Antibody design against a bacterial ABM domain-containing protein

The target, an ABM domain-containing protein from bacteria: MVGFEILVKIEPEKRAEFLQAFEMFKQIDRQNDSRIDLELFEEVQGPNTFLWMEHWDNGESLSSYYSNNKFISMMGAIEVLGQLIHKRSFKISKENEHA

The starting antibody Fv, numbered sequentially along each chain: VH: EVKLEESGGGLVQPGGSMKLSCAASGFDFSDTYMDWVRQSPEKGLEWVAEIESKSYGYAIHYAESVKGRFTVSRDDSKSSVYLQMNSLRAEDTGIYYCSGGSSQYWGQGTLVTVSA VL: QVVLTQSPGIMSASPGEKVTITCSASSSVLDMYWFQQKPGTSPKLWIYSYGFLASGVPARFRGSGSGTSYSLTISRMEAEDAATYYCQQDGEDSRTFGGGTKLEIK

Here is the predicted structure of the unmutated complex.
Amino acid sequence: MVGFEILVKIEPEKRAEFLQAFEMFKQIDRQNDSRIDLELFEEVQGPNTFLWMEHWDNGESLSSYYSNNKFISMMGAIEVLGQLIHKRSFKISKENEHA
Amino acid sequence: EVKLEESGGGLVQPGGSMKLSCAASGFDFSDTYMDWVRQSPEKGLEWVAEIESKSYGYAIHYAESVKGRFTVSRDDSKSSVYLQMNSLRAEDTGIYYCSGGSSQYWGQGTLVTVSA
Amino acid sequence: QVVLTQSPGIMSASPGEKVTITCSASSSVLDMYWFQQKPGTSPKLWIYSYGFLASGVPARFRGSGSGTSYSLTISRMEAEDAATYYCQQDGEDSRTFGGGTKLEIK
Repeated sequence: MVGFEILVKIEPEKRAEFLQAFEMFKQIDRQNDSRIDLELFEEVQGPNTFLWMEHWDNGESLSSYYSNNKFISMMGAIEVLGQLIHKRSFKISKENEHA
Repeated sequence: EVKLEESGGGLVQPGGSMKLSCAASGFDFSDTYMDWVRQSPEKGLEWVAEIESKSYGYAIHYAESVKGRFTVSRDDSKSSVYLQMNSLRAEDTGIYYCSGGSSQYWGQGTLVTVSA
Repeated sequence: QVVLTQSPGIMSASPGEKVTITCSASSSVLDMYWFQQKPGTSPKLWIYSYGFLASGVPARFRGSGSGTSYSLTISRMEAEDAATYYCQQDGEDSRTFGGGTKLEIK
């Protein structure tokens, strides 16, 4: 299982616009069977700081998703409405190696 | 203004030890994974190690070439990351950078020379 | 561990030429980054997640690719684009860089 996290800080005056854009993105982008989940969290002690996290069942599908026009458009919206603080792809943490 | 500042480099003999430090400011250090990257004329850029934020349990990963010899650590209260290097070899010679913010921020580097 | 092979190792281009630098992976990668480095400076993030330009990067740059085959393209070479470019993959529990491509202005 693979995924990504994107941490963004949204300008306070742009909060409503961001939430609306993200909700529209979620509705339009419901067509991929390889996506396991999509969550948007807001930090309790950091208002207008949001964590966008997705889990996918394979890396090939996630790699194709990064080139998808809907994903690209949402990243572009983040650049207009706020600031990208952190983006990374990850595998689910492995405490034990395959023997 | 984001700053990463490496320190602790210098000349060391093969088999010796050295500890590098990286002090960070101007971004939310505690929410960001940090990594060490080294550079030499022979190998170019080479990733060395990473340490995750608290949210990911401070998980650590090493390049195969340094496993068992190098230890990465962080102190969130000091916004600092460290690299303890033991059993140093000539091939460990290079400029060591710390990097953060998904590779958006880089320090100036600190030179490590391993020579008899 | 994934090995990245950049091609060419060194190239020259005249102002206005299209430039393409390639990065081939020994196995599929999860994410691909590109860095620009000029002599005496630290690397700069140039392209992240295949095709997203880092802040301040001119629109003449493009990243593309998937699976094991990736490229960085400059639509029209400019003198300031002369630098060494590195690809970096982000994979399972490690990251690797390509060997670099030195791009020179004619």

All structures and binding outcomes here were predicted, not measured.

1. Computationally, the binder carrying heavy-chain Y33R + heavy-chain Y56H + light-chain L30Y bound less favorably than the starting design. Originally, heavy-chain Y33 had rested against target H86 and R88, heavy-chain Y56 had hydrogen-bonded to target E5, and light-chain L30 had lain against target V2, S89 and F90. The variant could not be placed reliably. Arginine near target R88 might be repelled, but no mutation could be singled out.

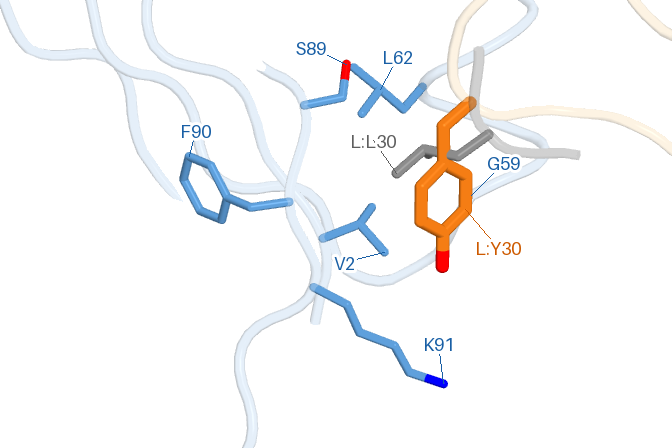
Light-chain L30Y near target V2, S89 and F90, with the old side chain gray, the new one orange and target residues blue. Each close-up shows one of several predicted models, with close polar atoms joined by dashes; the text follows the consensus of the predictions, so the two can differ.

2. It seemed that light-chain E92L left predicted affinity lower. The glutamate, in CDR-L3, had only grazed target K91, and the leucine variant's position was uncertain. That slight contact hardly explained the loss, although an acid can attract a lysine from a distance, which leucine cannot.

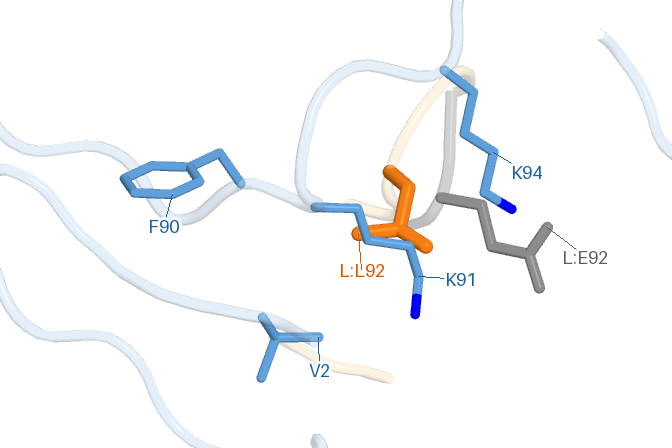
Light-chain E92L, overlaid on the earlier pose, near target F90, K91 and K94.

3. The heavy-chain Y56I + light-chain L30R variant was predicted to be detrimental. Isoleucine could not supply the tyrosine's hydrogen bond to target E5, and arginine put a charge where leucine had met hydrophobic target V2 and F90. Either could have mattered, and no dependable model of the complex emerged.

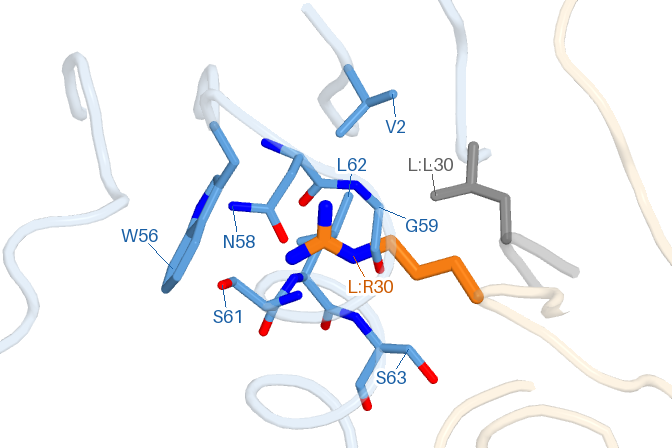
Light-chain L30R, overlaid on the earlier pose, near target V2, G59 and S63.

4. The heavy-chain Y33A + light-chain F52Y + light-chain E92I change seemed to hurt predicted binding. Alanine removed the ring beside target H86 and R88, and isoleucine removed the acid near target K91. Tyrosine added a hydroxyl where light-chain F52 had nestled against a greasy helical patch, target F71, I72 and M75. With the binding mode unresolved, these effects could not be separated.

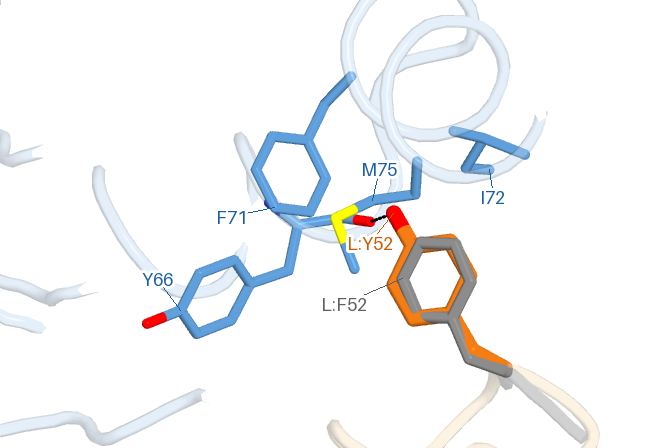
Light-chain F52Y beside target F71, I72 and M75.

5. In the model, light-chain Y50V bound less favorably than the working design, still the starting sequence. This CDR-L2 tyrosine had hydrogen-bonded to target S63 and leaned on S63 and Y66. The variant found no clear pose, perhaps because valine offered no polar group to that helix face.

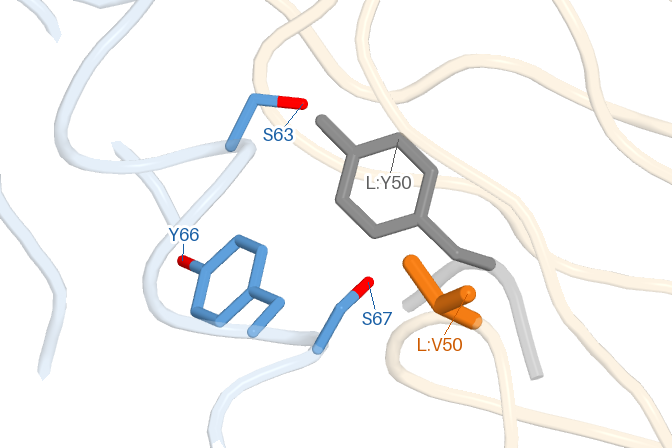
Light-chain Y50V beside target S63, Y66 and S67.

6. Heavy-chain Y56L + light-chain S49A appeared to lower the computed affinity. Each mutation deleted a hydrogen-bonding hydroxyl, the tyrosine's to target E5 and the serine's to target K87. Leaving those charged groups without their partners could have been costly, but the variant's placement was too doubtful to tell.

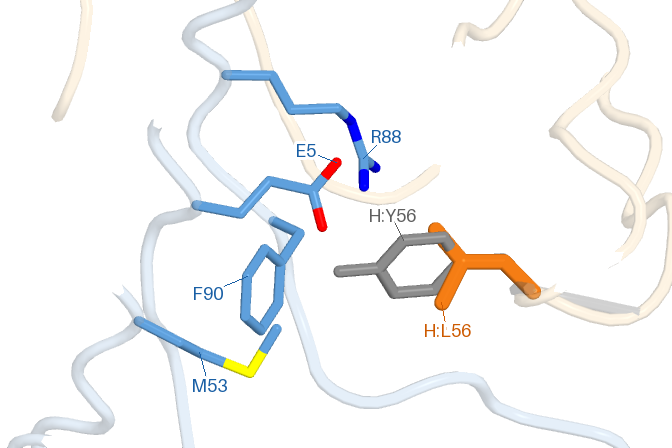
Heavy-chain Y56L, overlaid on the earlier pose, near target E5, R88 and F90.

7. For light-chain L30V, the predicted verdict was detrimental. Valine kept this CDR-L1 position hydrophobic, yet the complex was no longer well defined. Shorter and branched nearer the backbone, it may have failed to span target V2, S89 and F90 as leucine had.

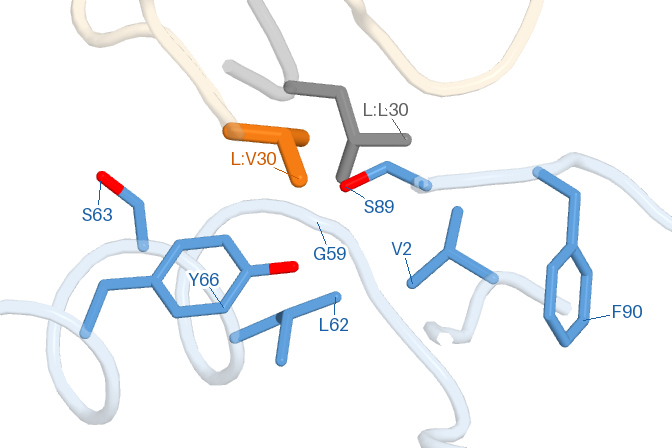
Light-chain L30V near target V2, S89 and F90.

8. The light-chain G91I change seemed to weaken modelled binding. The glycine had made no persistent contact with the target, and the variant gave no trustworthy pose, so contacts offered no explanation. A bulky, branched residue might have disturbed the shape of CDR-L3.

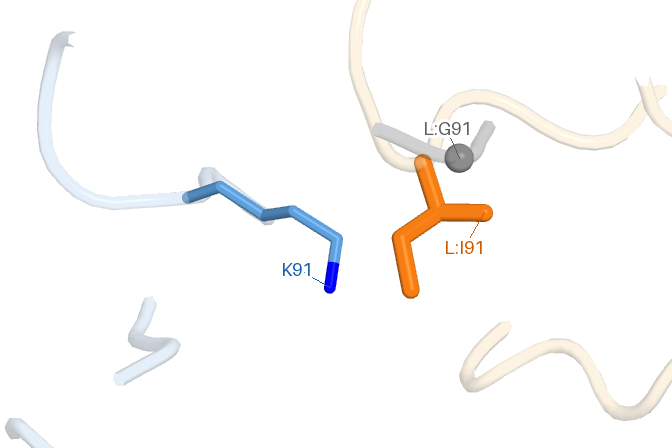
Light-chain G91I, overlaid on the earlier pose, near target K91.

9. Computationally, light-chain E92F compared unfavorably with the working design, and its placement was unsettled. An aromatic ring served no better than leucine near target K91. Every hydrophobic replacement here had accompanied a loss, suggesting that the glutamate's charge or polarity mattered more than its glancing contact implied.

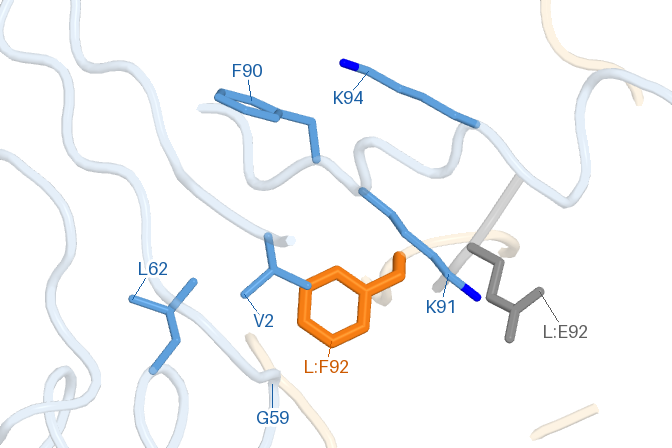
Light-chain E92F near target F90, K91 and K94.

10. Heavy-chain Y33L + heavy-chain Y56F + light-chain L30D appeared to leave predicted affinity lower. The mutations removed the ring next to target H86 and R88, took away the hydroxyl that bonded to target E5, and set an acid by target V2 and F90. Each was a plausible liability, but no reliable pose was available to distinguish them.

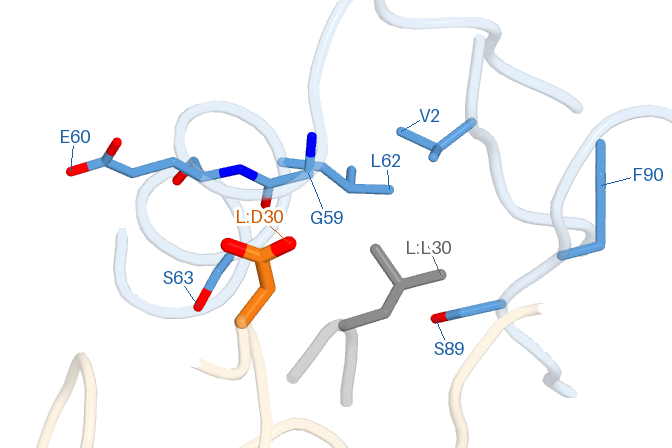
Light-chain L30D, overlaid on the earlier pose, near target V2, S89 and F90.

11. Heavy-chain E52S was computed to be detrimental. This CDR-H2 glutamate had formed a salt bridge with target R88, which a short, neutral serine could not reproduce. The variant's orientation was uncertain, but leaving the arginine without an acidic partner was the likely cost.

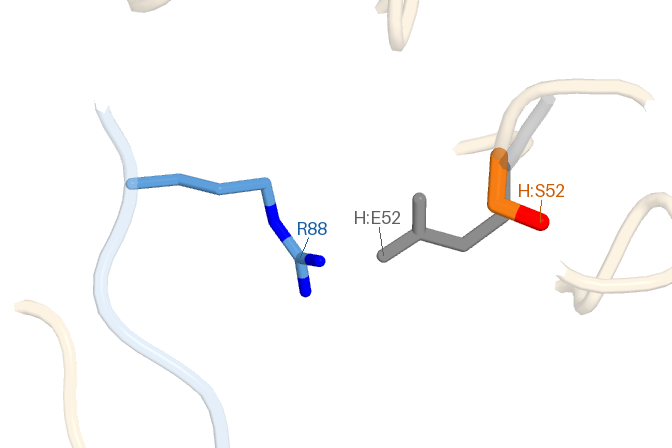
Heavy-chain E52S, overlaid on the earlier pose, near target R88.

12. The heavy-chain G101P + light-chain Y48M change seemed to do little to predicted binding. Proline lost the glycine's faint contact with target I85, and methionine only brushed target L84, I85 and H86, where the framework tyrosine had sat against L84. The binder shifted, bringing heavy-chain Y56 onto target M53 and F90 and moving light-chain L30 from target V2 and F90 to S63. Heavy-chain S102 lost its hydrogen bond to the target K87 backbone. Gains and losses apparently balanced, and neither mutation was kept.

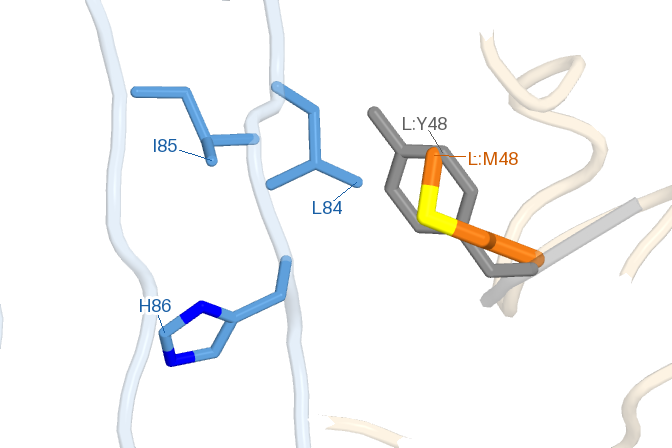
Light-chain Y48M near target L84, I85 and H86, with the old binder overlaid on the new pose.

13. Computationally, the binder carrying heavy-chain Y33F + light-chain D31E + light-chain Y50N bound far more favorably, and it became the working design. Phenylalanine preserved the contacts with target H86 and R88, so the hydroxyl appeared dispensable. Light-chain E31 kept the aspartate's salt bridge to target K87 and hydrogen bond to S89, while its longer side chain also reached target Y66, touching and hydrogen-bonding to it. Asparagine, polar unlike the earlier valine, only skimmed target S63 and Y66. Elsewhere, heavy-chain D28 and D31 gained salt bridges to target K9. The glutamate's reach was an attractive explanation, but no mutation was tested alone.

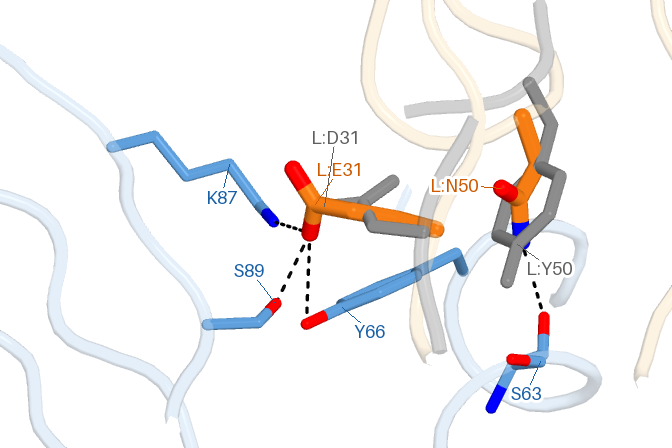
Light-chain D31E + Y50N beside target S63, Y66, K87 and S89.

14. On its own, heavy-chain Y56L left predicted affinity far lower than the new working design's. The tyrosine had hydrogen-bonded to target E5 and lain against E5 and H86, whereas leucine scarcely reached E5. The heavy-chain D31 salt bridge to target K9 and the heavy-chain Y105 hydrogen bond to target Q83 also disappeared. Ring and hydroxyl together probably steadied the heavy chain on the strands, consistent with the losses in every earlier variant altered here.

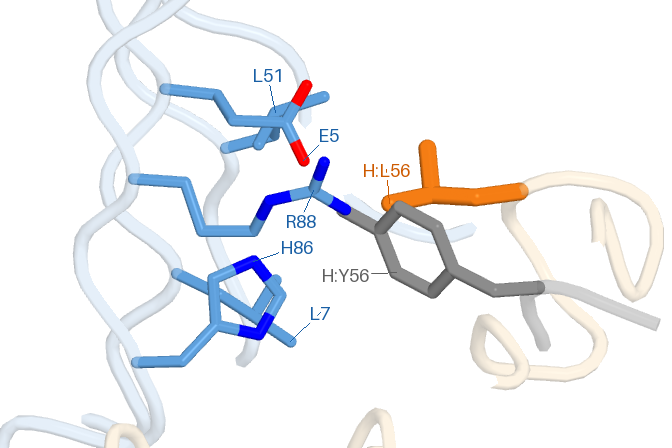
Heavy-chain Y56L near target E5, H86 and R88.

15. Heavy-chain D31L was predicted to be beneficial and was carried forward. The CDR-H1 aspartate had formed a salt bridge with target K9 and touched I85, while leucine made only light contact with target L7, K9, T49 and I85. Those contacts did not readily explain a gain. The aspartate had been close to target E43 in the starting model, so removing its charge may have eased repulsion, with heavy-chain D28 still available to pair with target K9.

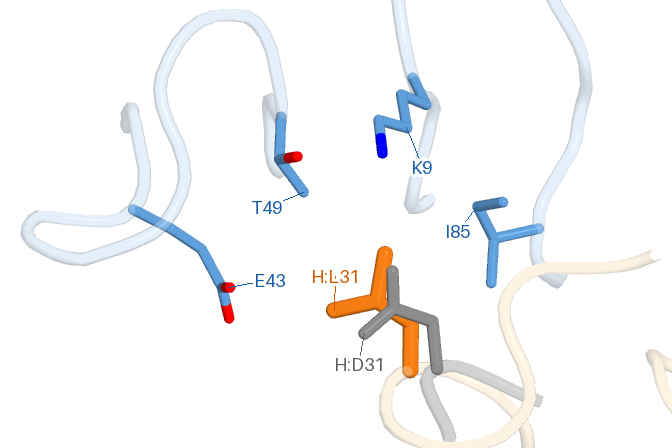
Heavy-chain D31L near target K9, E43, T49 and I85.

16. The heavy-chain E52D + light-chain Y33D change seemed to leave modelled binding where it was, and was not retained. The shorter heavy-chain acid lost the salt bridge to target R88, but heavy-chain E50 took it up, which may explain the contrast with E52S. The light-chain aspartate lost the tyrosine's marginal contact with target K87, and light-chain L30 slipped off target G59.

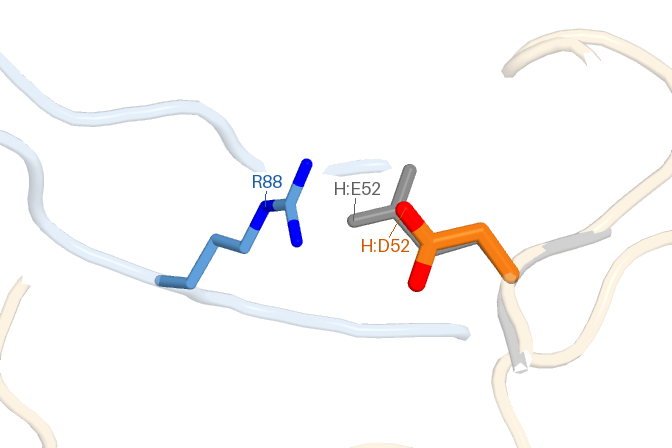
Heavy-chain E52D beside target R88.

17. In the model, light-chain G51A + F52V bound more favorably than the working design, and both mutations were kept. Alanine met target S67, where glycine had made no lasting contact. Valine held on to target M75 but gave up F71 and I72. Nearby, light-chain Y48 gained contact with target M75, S49 met target Y66, and N50 hydrogen-bonded to the target S63 backbone, although light-chain E31 no longer pressed against target S89. The pair may have let CDR-L2 settle more snugly along the helical face, but their contributions were not separated.

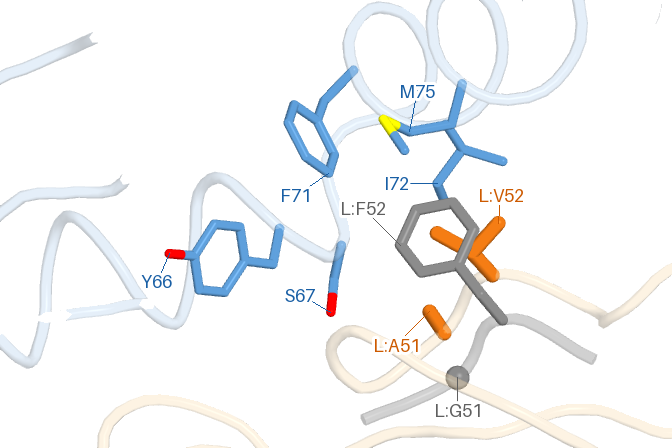
Light-chain G51A + F52V beside target S67, F71, I72 and M75.

The best design came from round 17 and carried heavy-chain D31L + Y33F and light-chain D31E + Y50N + G51A + F52V. It was predicted to bind far better than the starting design, with a confidently modelled interface.

Its sequence: VH: EVKLEESGGGLVQPGGSMKLSCAASGFDFSLTFMDWVRQSPEKGLEWVAEIESKSYGYAIHYAESVKGRFTVSRDDSKSSVYLQMNSLRAEDTGIYYCSGGSSQYWGQGTLVTVSA VL: QVVLTQSPGIMSASPGEKVTITCSASSSVLEMYWFQQKPGTSPKLWIYSNAVLASGVPARFRGSGSGTSYSLTISRMEAEDAATYYCQQDGEDSRTFGGGTKLEIK

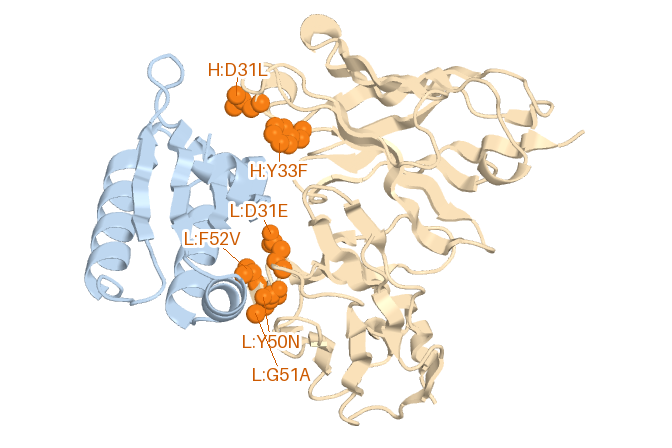
The final complex, with the target pale blue, the binder pale orange and side chains that differ from the start as orange spheres.

Along the target's strands, the predictions favored acids facing the basic residues: heavy-chain D28 for target K9, heavy-chain E52 or a neighboring acid for target R88, and light-chain E31 for target K87. Light-chain E92 was also worth keeping, though in the final model it bonded to the backbone of target K91. Tyrosine was preferred at heavy-chain 56, hydrogen-bonding to target E5 and H86, and an aromatic ring at heavy-chain 33 suited target H86 and R88, though that position was never varied alone. Heavy-chain S102 and Q104 bonded to the target backbone at K87 and L84.

Toward the helices, the predictions favored leucine at light-chain 30, spanning target V2, G59 and F90, and a polar group at light-chain 50 for target S63. Small nonpolar residues at light-chain 51 and 52 did well together against target S67 and M75.

The predictions argued against leucine at heavy-chain 56, valine at light-chain 30 or 50, hydrophobic residues at light-chain 92, isoleucine at light-chain 91, and leaving target R88 unpaired. Not every salt bridge was worth keeping: at heavy-chain 31, near both target K9 and E43, leucine was favored over aspartate.